The target is a bacterial glyoxalase. The site bound here is a patch of strands and loops that mixes aromatic side chains with charged ones, and the binder is an antibody Fv.

Target sequence: MMKIDHVAIIVDDPEAAAKWYIEKFGAELIYADSTWAFIEFENVKLAFVVKGQHPTHLAFETTQFAEDDRVKKHRDGSESVYRRDPWGNFYELIRYNE

Starting design: VH: EVQLVESGGGLVQPGKSLKLSCEASGFNMIHFDLHWVRQAPGRGLESVAYIGEVASDTKYADAVKGRFTVSRDNAKNLLFLQMNILKSEDTAMYYCAREIWNILYWGQGTMVTVSS VL: DIQMTQSPSSLPASLGDRVTINCQASQDIRDNLNWYQQKPGKAPKLLIYYAEFLKDGVPSRFSGSGSGRDSSFTISSLESEDIGSYYCQQGQESLVTFGPGTKLEIK

Predicted complex (target, then binder):
Amino acid sequence: MMKIDHVAIIVDDPEAAAKWYIEKFGAELIYADSTWAFIEFENVKLAFVVKGQHPTHLAFETTQFAEDDRVKKHRDGSESVYRRDPWGNFYELIRYNE
Amino acid sequence: EVQLVESGGGLVQPGKSLKLSCEASGFNMIHFDLHWVRQAPGRGLESVAYIGEVASDTKYADAVKGRFTVSRDNAKNLLFLQMNILKSEDTAMYYCAREIWNILYWGQGTMVTVSS
Amino acid sequence: DIQMTQSPSSLPASLGDRVTINCQASQDIRDNLNWYQQKPGKAPKLLIYYAEFLKDGVPSRFSGSGSGRDSSFTISSLESEDIGSYYCQQGQESLVTFGPGTKLEIK
């Protein structure tokens, strides 16, 4: 059974959206700037992304990728694979190392 | 608004060096993989170089290996292409591109002409 | 490197025609295949991503299909503004590669 790591939704002002959601529902701020923001609820993270820069998506935590996956390395040491489901929705497979 | 603007192109003699720059605005370059792609006059598109979010993660087309070096300065939102030992076949429009989820989004290009 | 081929290289067609451009990869690229339109003197513009999905604002007469090694791009009814060059591009590897292009001309 895989864990959902985060959900990303599109907003026009990521910093403002993060503040609004924290005030409205309670969450911890992970990161925010003018292009994206990231907050953490008890059970899941929520990302705010700007239209035309990142798509809306679900991200699933994994420990393994397929042999032929194109693995993207991130500066925090995590790794991702980007895919589409059969209905055209974006999703991400993410692996944390360490 | 999101923009990529290339600069540093021009006329240069074979065997010489040239450094191209690409300035990103409207987004934080640190979060994206970046590319240089070129197009010789009347020809198709040819990938030149790739640099990952982790700057040591680089790849080069065989035609430029050992001669070209891609680098990034995330603090200044700049991407670079150092081109050494230029040849006439390096004559092309050079585009920088940012990658979003395996999809390229292009700048306007800068022309490099290698001719004696 | 994943090598891309594309046919035809030149495609003269009449307004209103249905036109199809084919693209083939040297190995399995799943659906990591994009289509770009390039007008003379301009940077390429994304039309289709992940083989079949239309970029926002692209007319519905454009479509794409395919997976694995074989993909195709179709214009259902050619319009005069569709003149230009068309390129497929694989995103399966970090160093991306392009098809050689198809020059679409109105007769």

All structures and outcomes described here are computed, and none has been measured. Binder residues carry VH or VL, while residues without a chain label belong to the target. Numbering is sequential along each chain and follows no antibody scheme. Each variant is built on the best design so far, the incumbent, and compared with it.

VH F32L, in CDR-H1, leaves predicted binding about the same. The phenylalanine rests against H54, whereas the leucine lies against neighbouring Q53. One packing contact replaces another, and the starting design remains the incumbent.

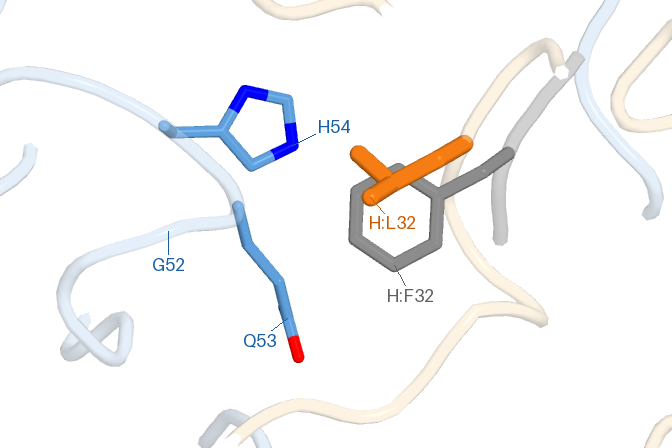
VH F32L is shown with the old side chain in gray, the new one in orange, and target residues G52, Q53 and H54 in blue. Here and below, any dashes link polar atoms that lie close in one sampled model; only those that persist from model to model count as bonds in the text.

VH W101M is a poorer predicted binder and is dropped. This CDR-H3 tryptophan sits among P55, H57, Y82, F90, Y91 and E92, of which methionine keeps only P55, Y82 and F90. A slender, flexible chain probably fills this ring-rich pocket less well than a flat aromatic group.

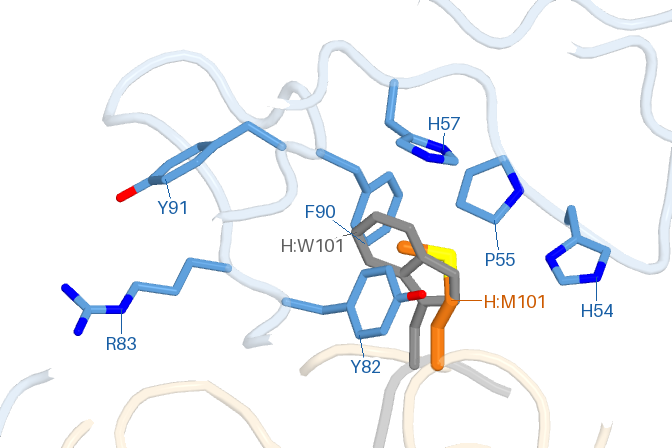
VH W101M is shown among target residues including P55, H57, Y82, F90 and Y91.

VL Y49D is predicted to improve binding and becomes the incumbent. The framework tyrosine lies against R84 and F90, and aspartate trades that packing for a salt bridge with R84. Although VL D56 loses its bridge to K51, a short acidic side chain seems well suited to the positive arginine here.

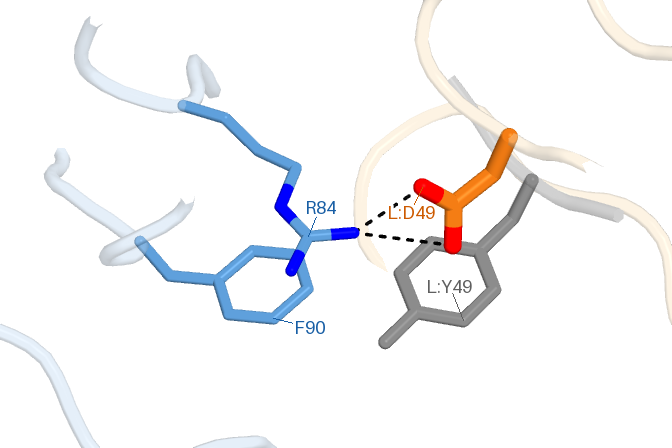
VL Y49D appears beside target R84 and F90.

VH W101F is predicted to be harmless, but brings no clear gain and is not kept. Phenylalanine gives up Y91 and E92 while holding P55, H57, Y82 and F90. Set beside the methionine result, this suggests that an aromatic ring matters more than the full reach of tryptophan.

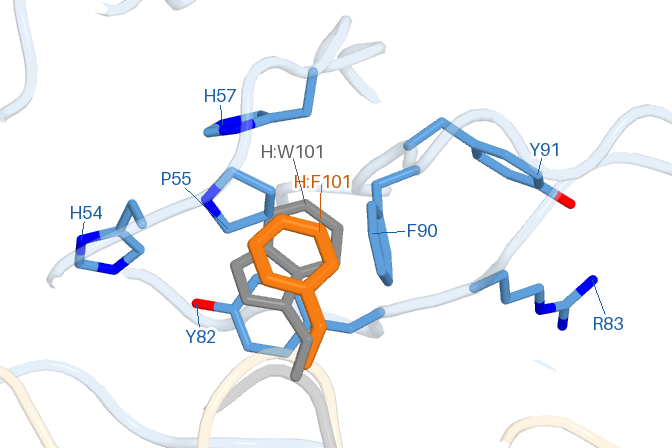
VH W101F is drawn with target residues including P55, H57, Y82 and F90.

With VH N28Y, the modelled interaction hardly changes, so the incumbent stands. The CDR-H1 asparagine has no lasting contact, while tyrosine leans on T35. VH H31 gains contacts too, but VH F27 and VH I100 leave Q53, which may cancel the benefit.

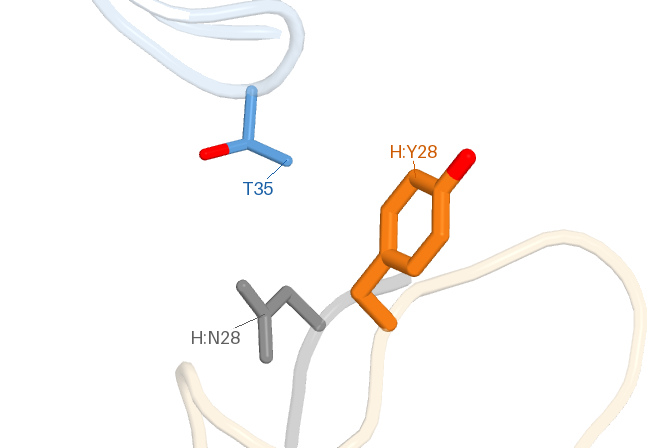
VH N28Y is shown next to target T35.

VL D49A is predicted to impair binding, and the aspartate stays. Alanine loses the R84 salt bridge and makes no stable contact in its place. The earlier gain therefore seems to come from the aspartate itself, beyond any relief from removing a bulky tyrosine.

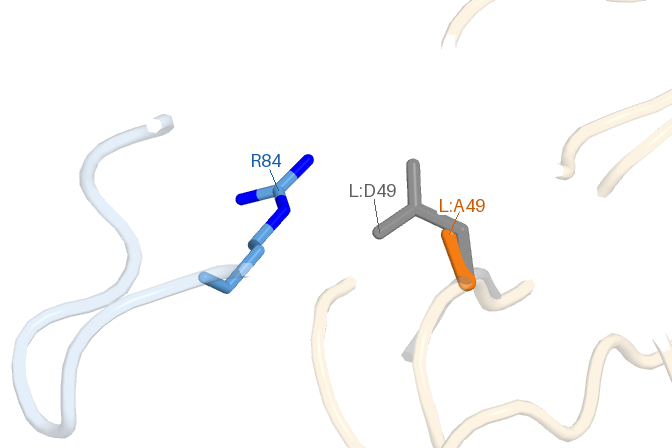
VL D49A appears with target R84.

VL N32Y/S94D is a better predicted binder, and both substitutions are carried forward. In CDR-L1, tyrosine hydrogen-bonds to the backbone of Y82, where asparagine had no steady partner. In CDR-L3, a serine that only grazes R70 becomes an aspartate that forms a salt bridge with it. The longer reach and the complementary charge are both plausible contributors, but since they arrive together, neither can take the credit alone.

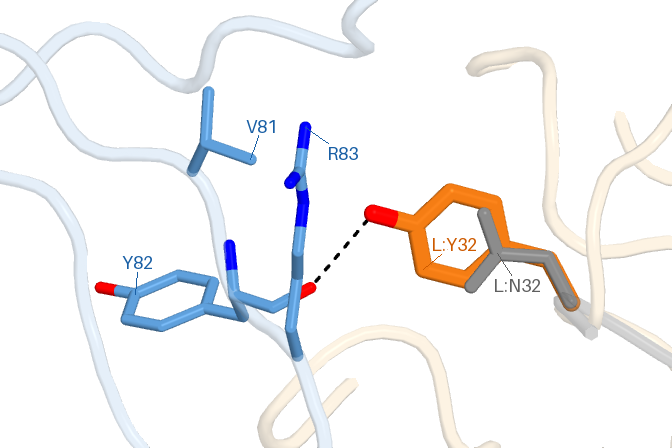
VL N32Y is shown alongside target V81, Y82 and R83.

With the reversion VL D49Y, the modelled interaction gets weaker, and the variant is set aside. Tyrosine contacts F90 but forfeits the salt bridge to R84, and several VH contacts around W36, G52 and Q53 disappear. VL D31 now pairs with R84, apparently without making up for the losses.

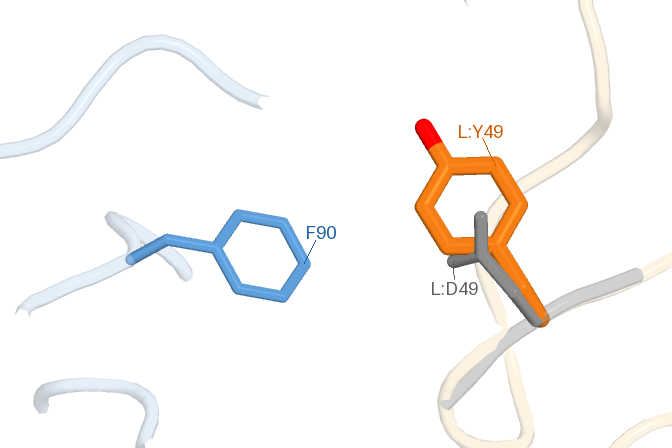
VL D49Y is drawn near target F90, with the old binder laid onto the new pose.

VH W101F, tried on the updated incumbent, again makes little predicted difference. The tryptophan's hydrogen bond to H54 gives way to packing, since phenylalanine has no ring nitrogen to donate one. Contact with Y91 and E92 is lost while the rest of the pocket stays engaged. Tryptophan is retained.

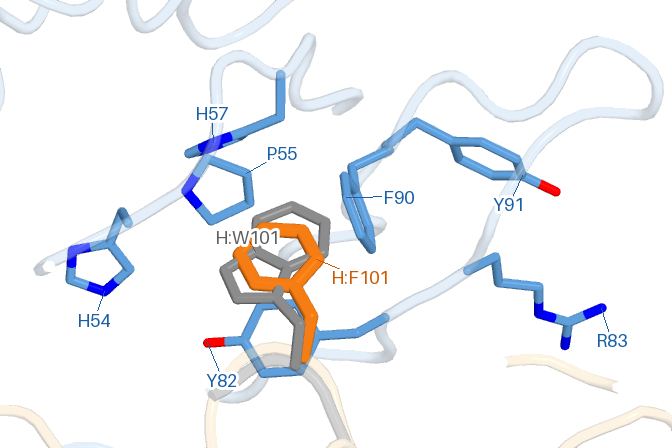
VH W101F appears amid target residues including H54, P55, Y82 and Y91.

VL E93Q is neutral in the model and is not adopted. Glutamate and glutamine at this CDR-L3 position both merely brush R70, so removing the charge breaks no salt bridge.

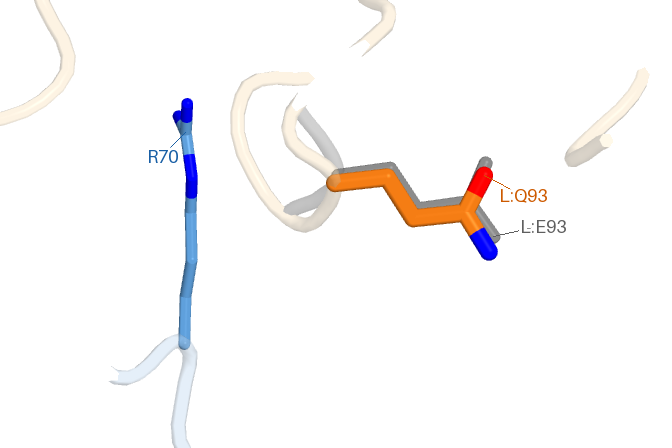
VL E93Q is shown near target R70.

VH F32L, on this incumbent, is predicted to be helpful and is kept. The leucine itself makes only glancing contact with Q53, where phenylalanine had packed, but VH H31 and VH I100 now settle against that glutamine. The smaller side chain may leave its neighbours room. Because the same substitution was neutral in the starting design, any such benefit seems to depend on the surrounding interface.

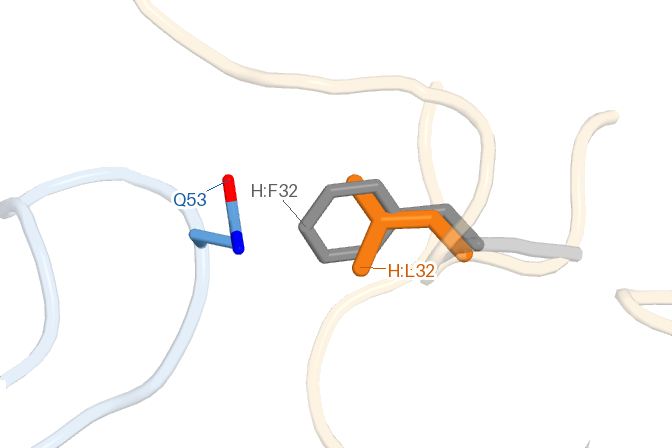
VH F32L is drawn beside target Q53.

By the model, VH I30T/VL D49T is less likely to bind, and neither substitution is kept. Threonine in CDR-H1 preserves the isoleucine's packing against R75, while threonine in VL reduces the R84 salt bridge to a hydrogen bond. VH H31 also leaves Q53. The lost charge is the likelier cause given the other results at VL position 49, though this pair does not isolate it.

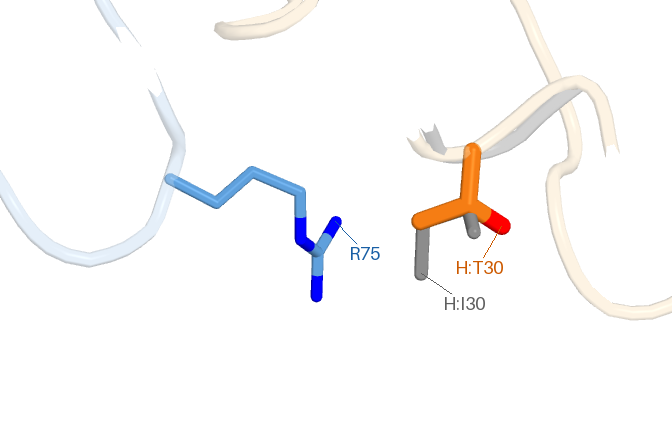
VH I30T appears next to target R75.

VH H31N/VL R30K is about as good a predicted binder as the incumbent, which stays. Asparagine exchanges the histidine's contacts with W36 and Q53 for hydrogen bonds to T35 and R75. In CDR-L1, lysine keeps the arginine's salt bridge to D68 and loses the one to D69, but also avoids the like charge of R83. Gains and losses appear to balance.

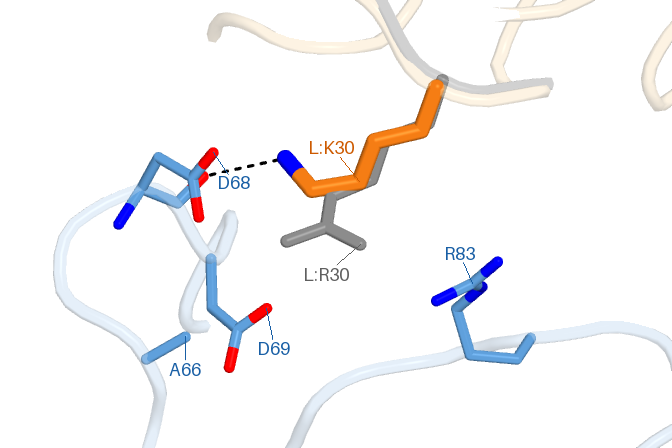
VL R30K is shown with target A66, D68, D69 and R83.

VL Y50L has little effect on predicted binding and is passed over. Leucine at this CDR-L2 position lies against R83 and R84 just as tyrosine does, which suggests that this packing does not require an aromatic ring.

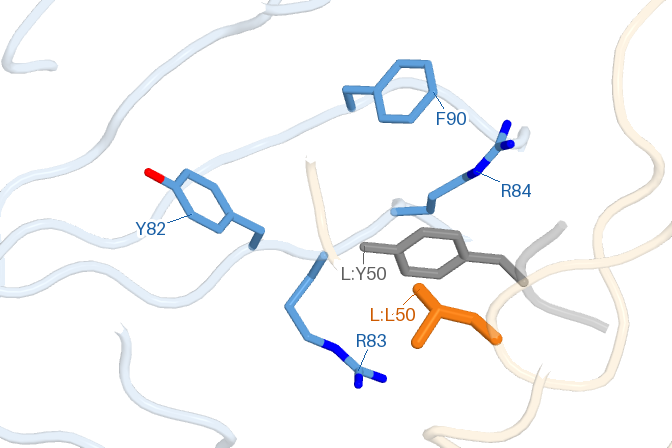
VL Y50L is drawn with target Y82, R83, R84 and F90.

VL G91P is predicted to be neither helpful nor harmful, so glycine remains. This CDR-L3 residue hydrogen-bonds to R70 through its backbone, and proline preserves the bond despite its much greater rigidity.

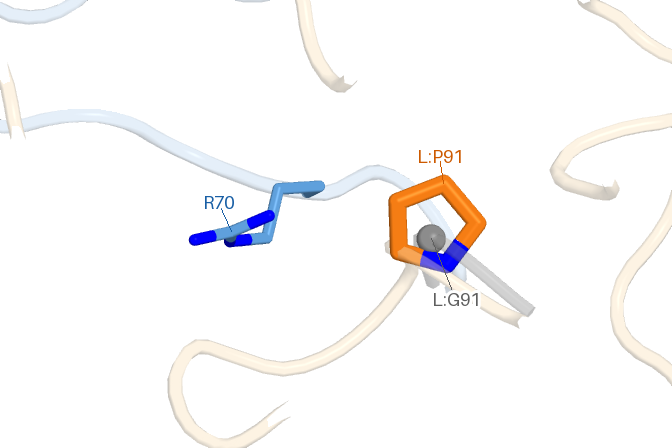
VL G91P appears beside target R70.

VL D49E is predicted to be harmful and is discarded. Glutamate keeps the salt bridge to R84 and adds packing against it, while VH I103 loses contact with F90. These contacts do not fully explain the result. The extra methylene may nudge the chains out of their preferred fit, in which case length matters here as well as charge.

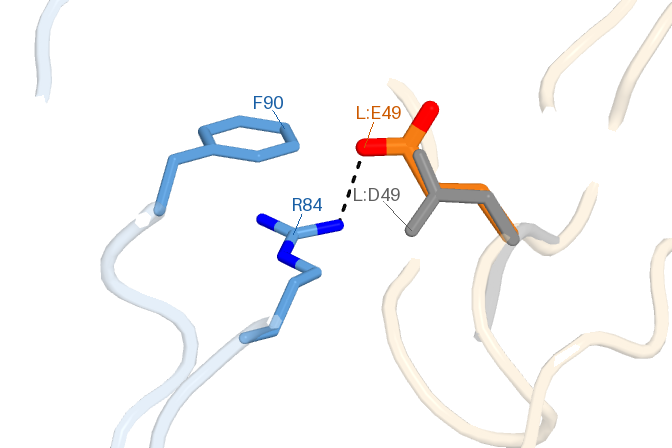
VL D49E is shown with target R84 and F90.

After VL G91E, the modelled interaction is about as strong as before, and the incumbent holds. Glutamate retains the backbone hydrogen bond to R70 and adds a salt bridge. That arginine already pairs with VH E99 and VL D94, so another acid may have little to offer.

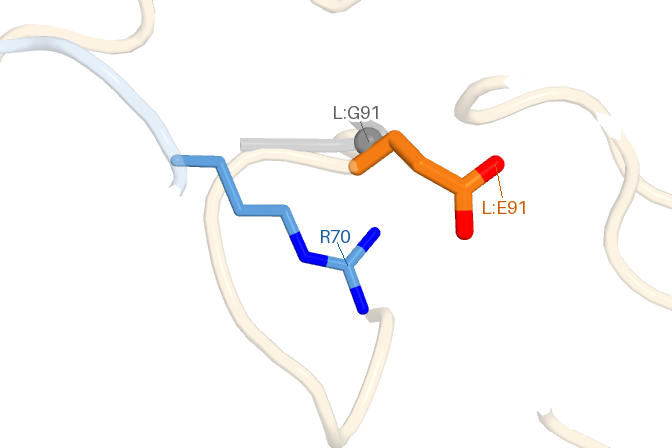
VL G91E is drawn next to target R70.

VH W101F, now in a design carrying VH L32, is predicted to improve binding and becomes the incumbent. As before, phenylalanine packs against H54, P55, H57, Y82 and F90, giving up the H54 hydrogen bond and the contacts with Y91 and E92. Elsewhere, VH N28 gains hydrogen bonds to target D33 and T35, and VH F27 meets Q53, while VH H31, VH R98 and VH I100 each lose an interaction. Since this substitution was neutral on earlier incumbents, the gain may come from that wider rearrangement more than from the pocket itself.

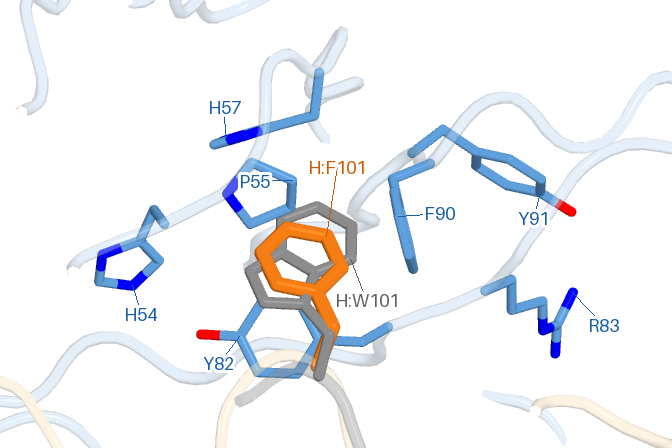
VH W101F is shown among target residues including H54, P55, H57, Y82 and F90.

The best design overall combines VH F32L/W101F with VL N32Y/Y49D/S94D. It is a far better predicted binder than the starting design, and its interface is modelled with confidence.

Final design: VH: EVQLVESGGGLVQPGKSLKLSCEASGFNMIHLDLHWVRQAPGRGLESVAYIGEVASDTKYADAVKGRFTVSRDNAKNLLFLQMNILKSEDTAMYYCAREIFNILYWGQGTMVTVSS VL: DIQMTQSPSSLPASLGDRVTINCQASQDIRDYLNWYQQKPGKAPKLLIDYAEFLKDGVPSRFSGSGSGRDSSFTISSLESEDIGSYYCQQGQEDLVTFGPGTKLEIK

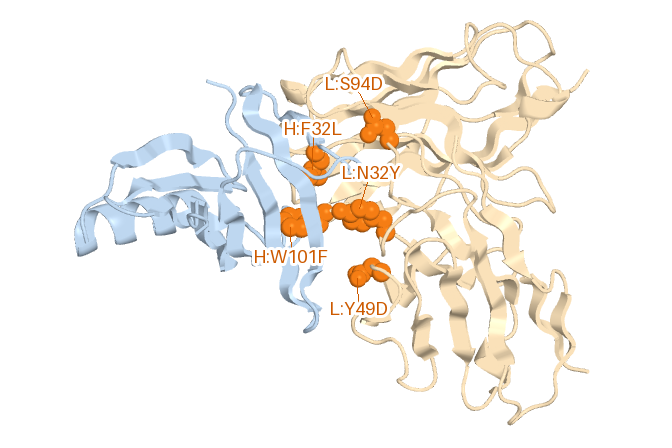
The whole final complex is shown with the target in pale blue, the binder in pale orange, and the side chains that differ from the start as orange spheres.

Against this target, the predictions favor an aromatic anchor accompanied by well-placed acids. VH position 101 needs a ring for the pocket formed by P55, H57, Y82 and F90, where phenylalanine matches or beats tryptophan depending on context. VL position 49 does best with aspartate facing R84. VL Y32 and VL D94 are favored as a pair, reaching the Y82 backbone and R70, and leucine at VH position 32 is favored once the VL substitutions are present. VH D33, VH E53 and VH E99 also pair with the basic stretch of R70, K72 and R75 in the model, though no variant tests them.

The predictions argue against methionine at VH position 101 and against alanine, tyrosine, glutamate and probably threonine at VL position 49. They show no clear reward for a larger ring at VH position 28 or another acid at VL position 91, so an added contact does not by itself make a better predicted binder.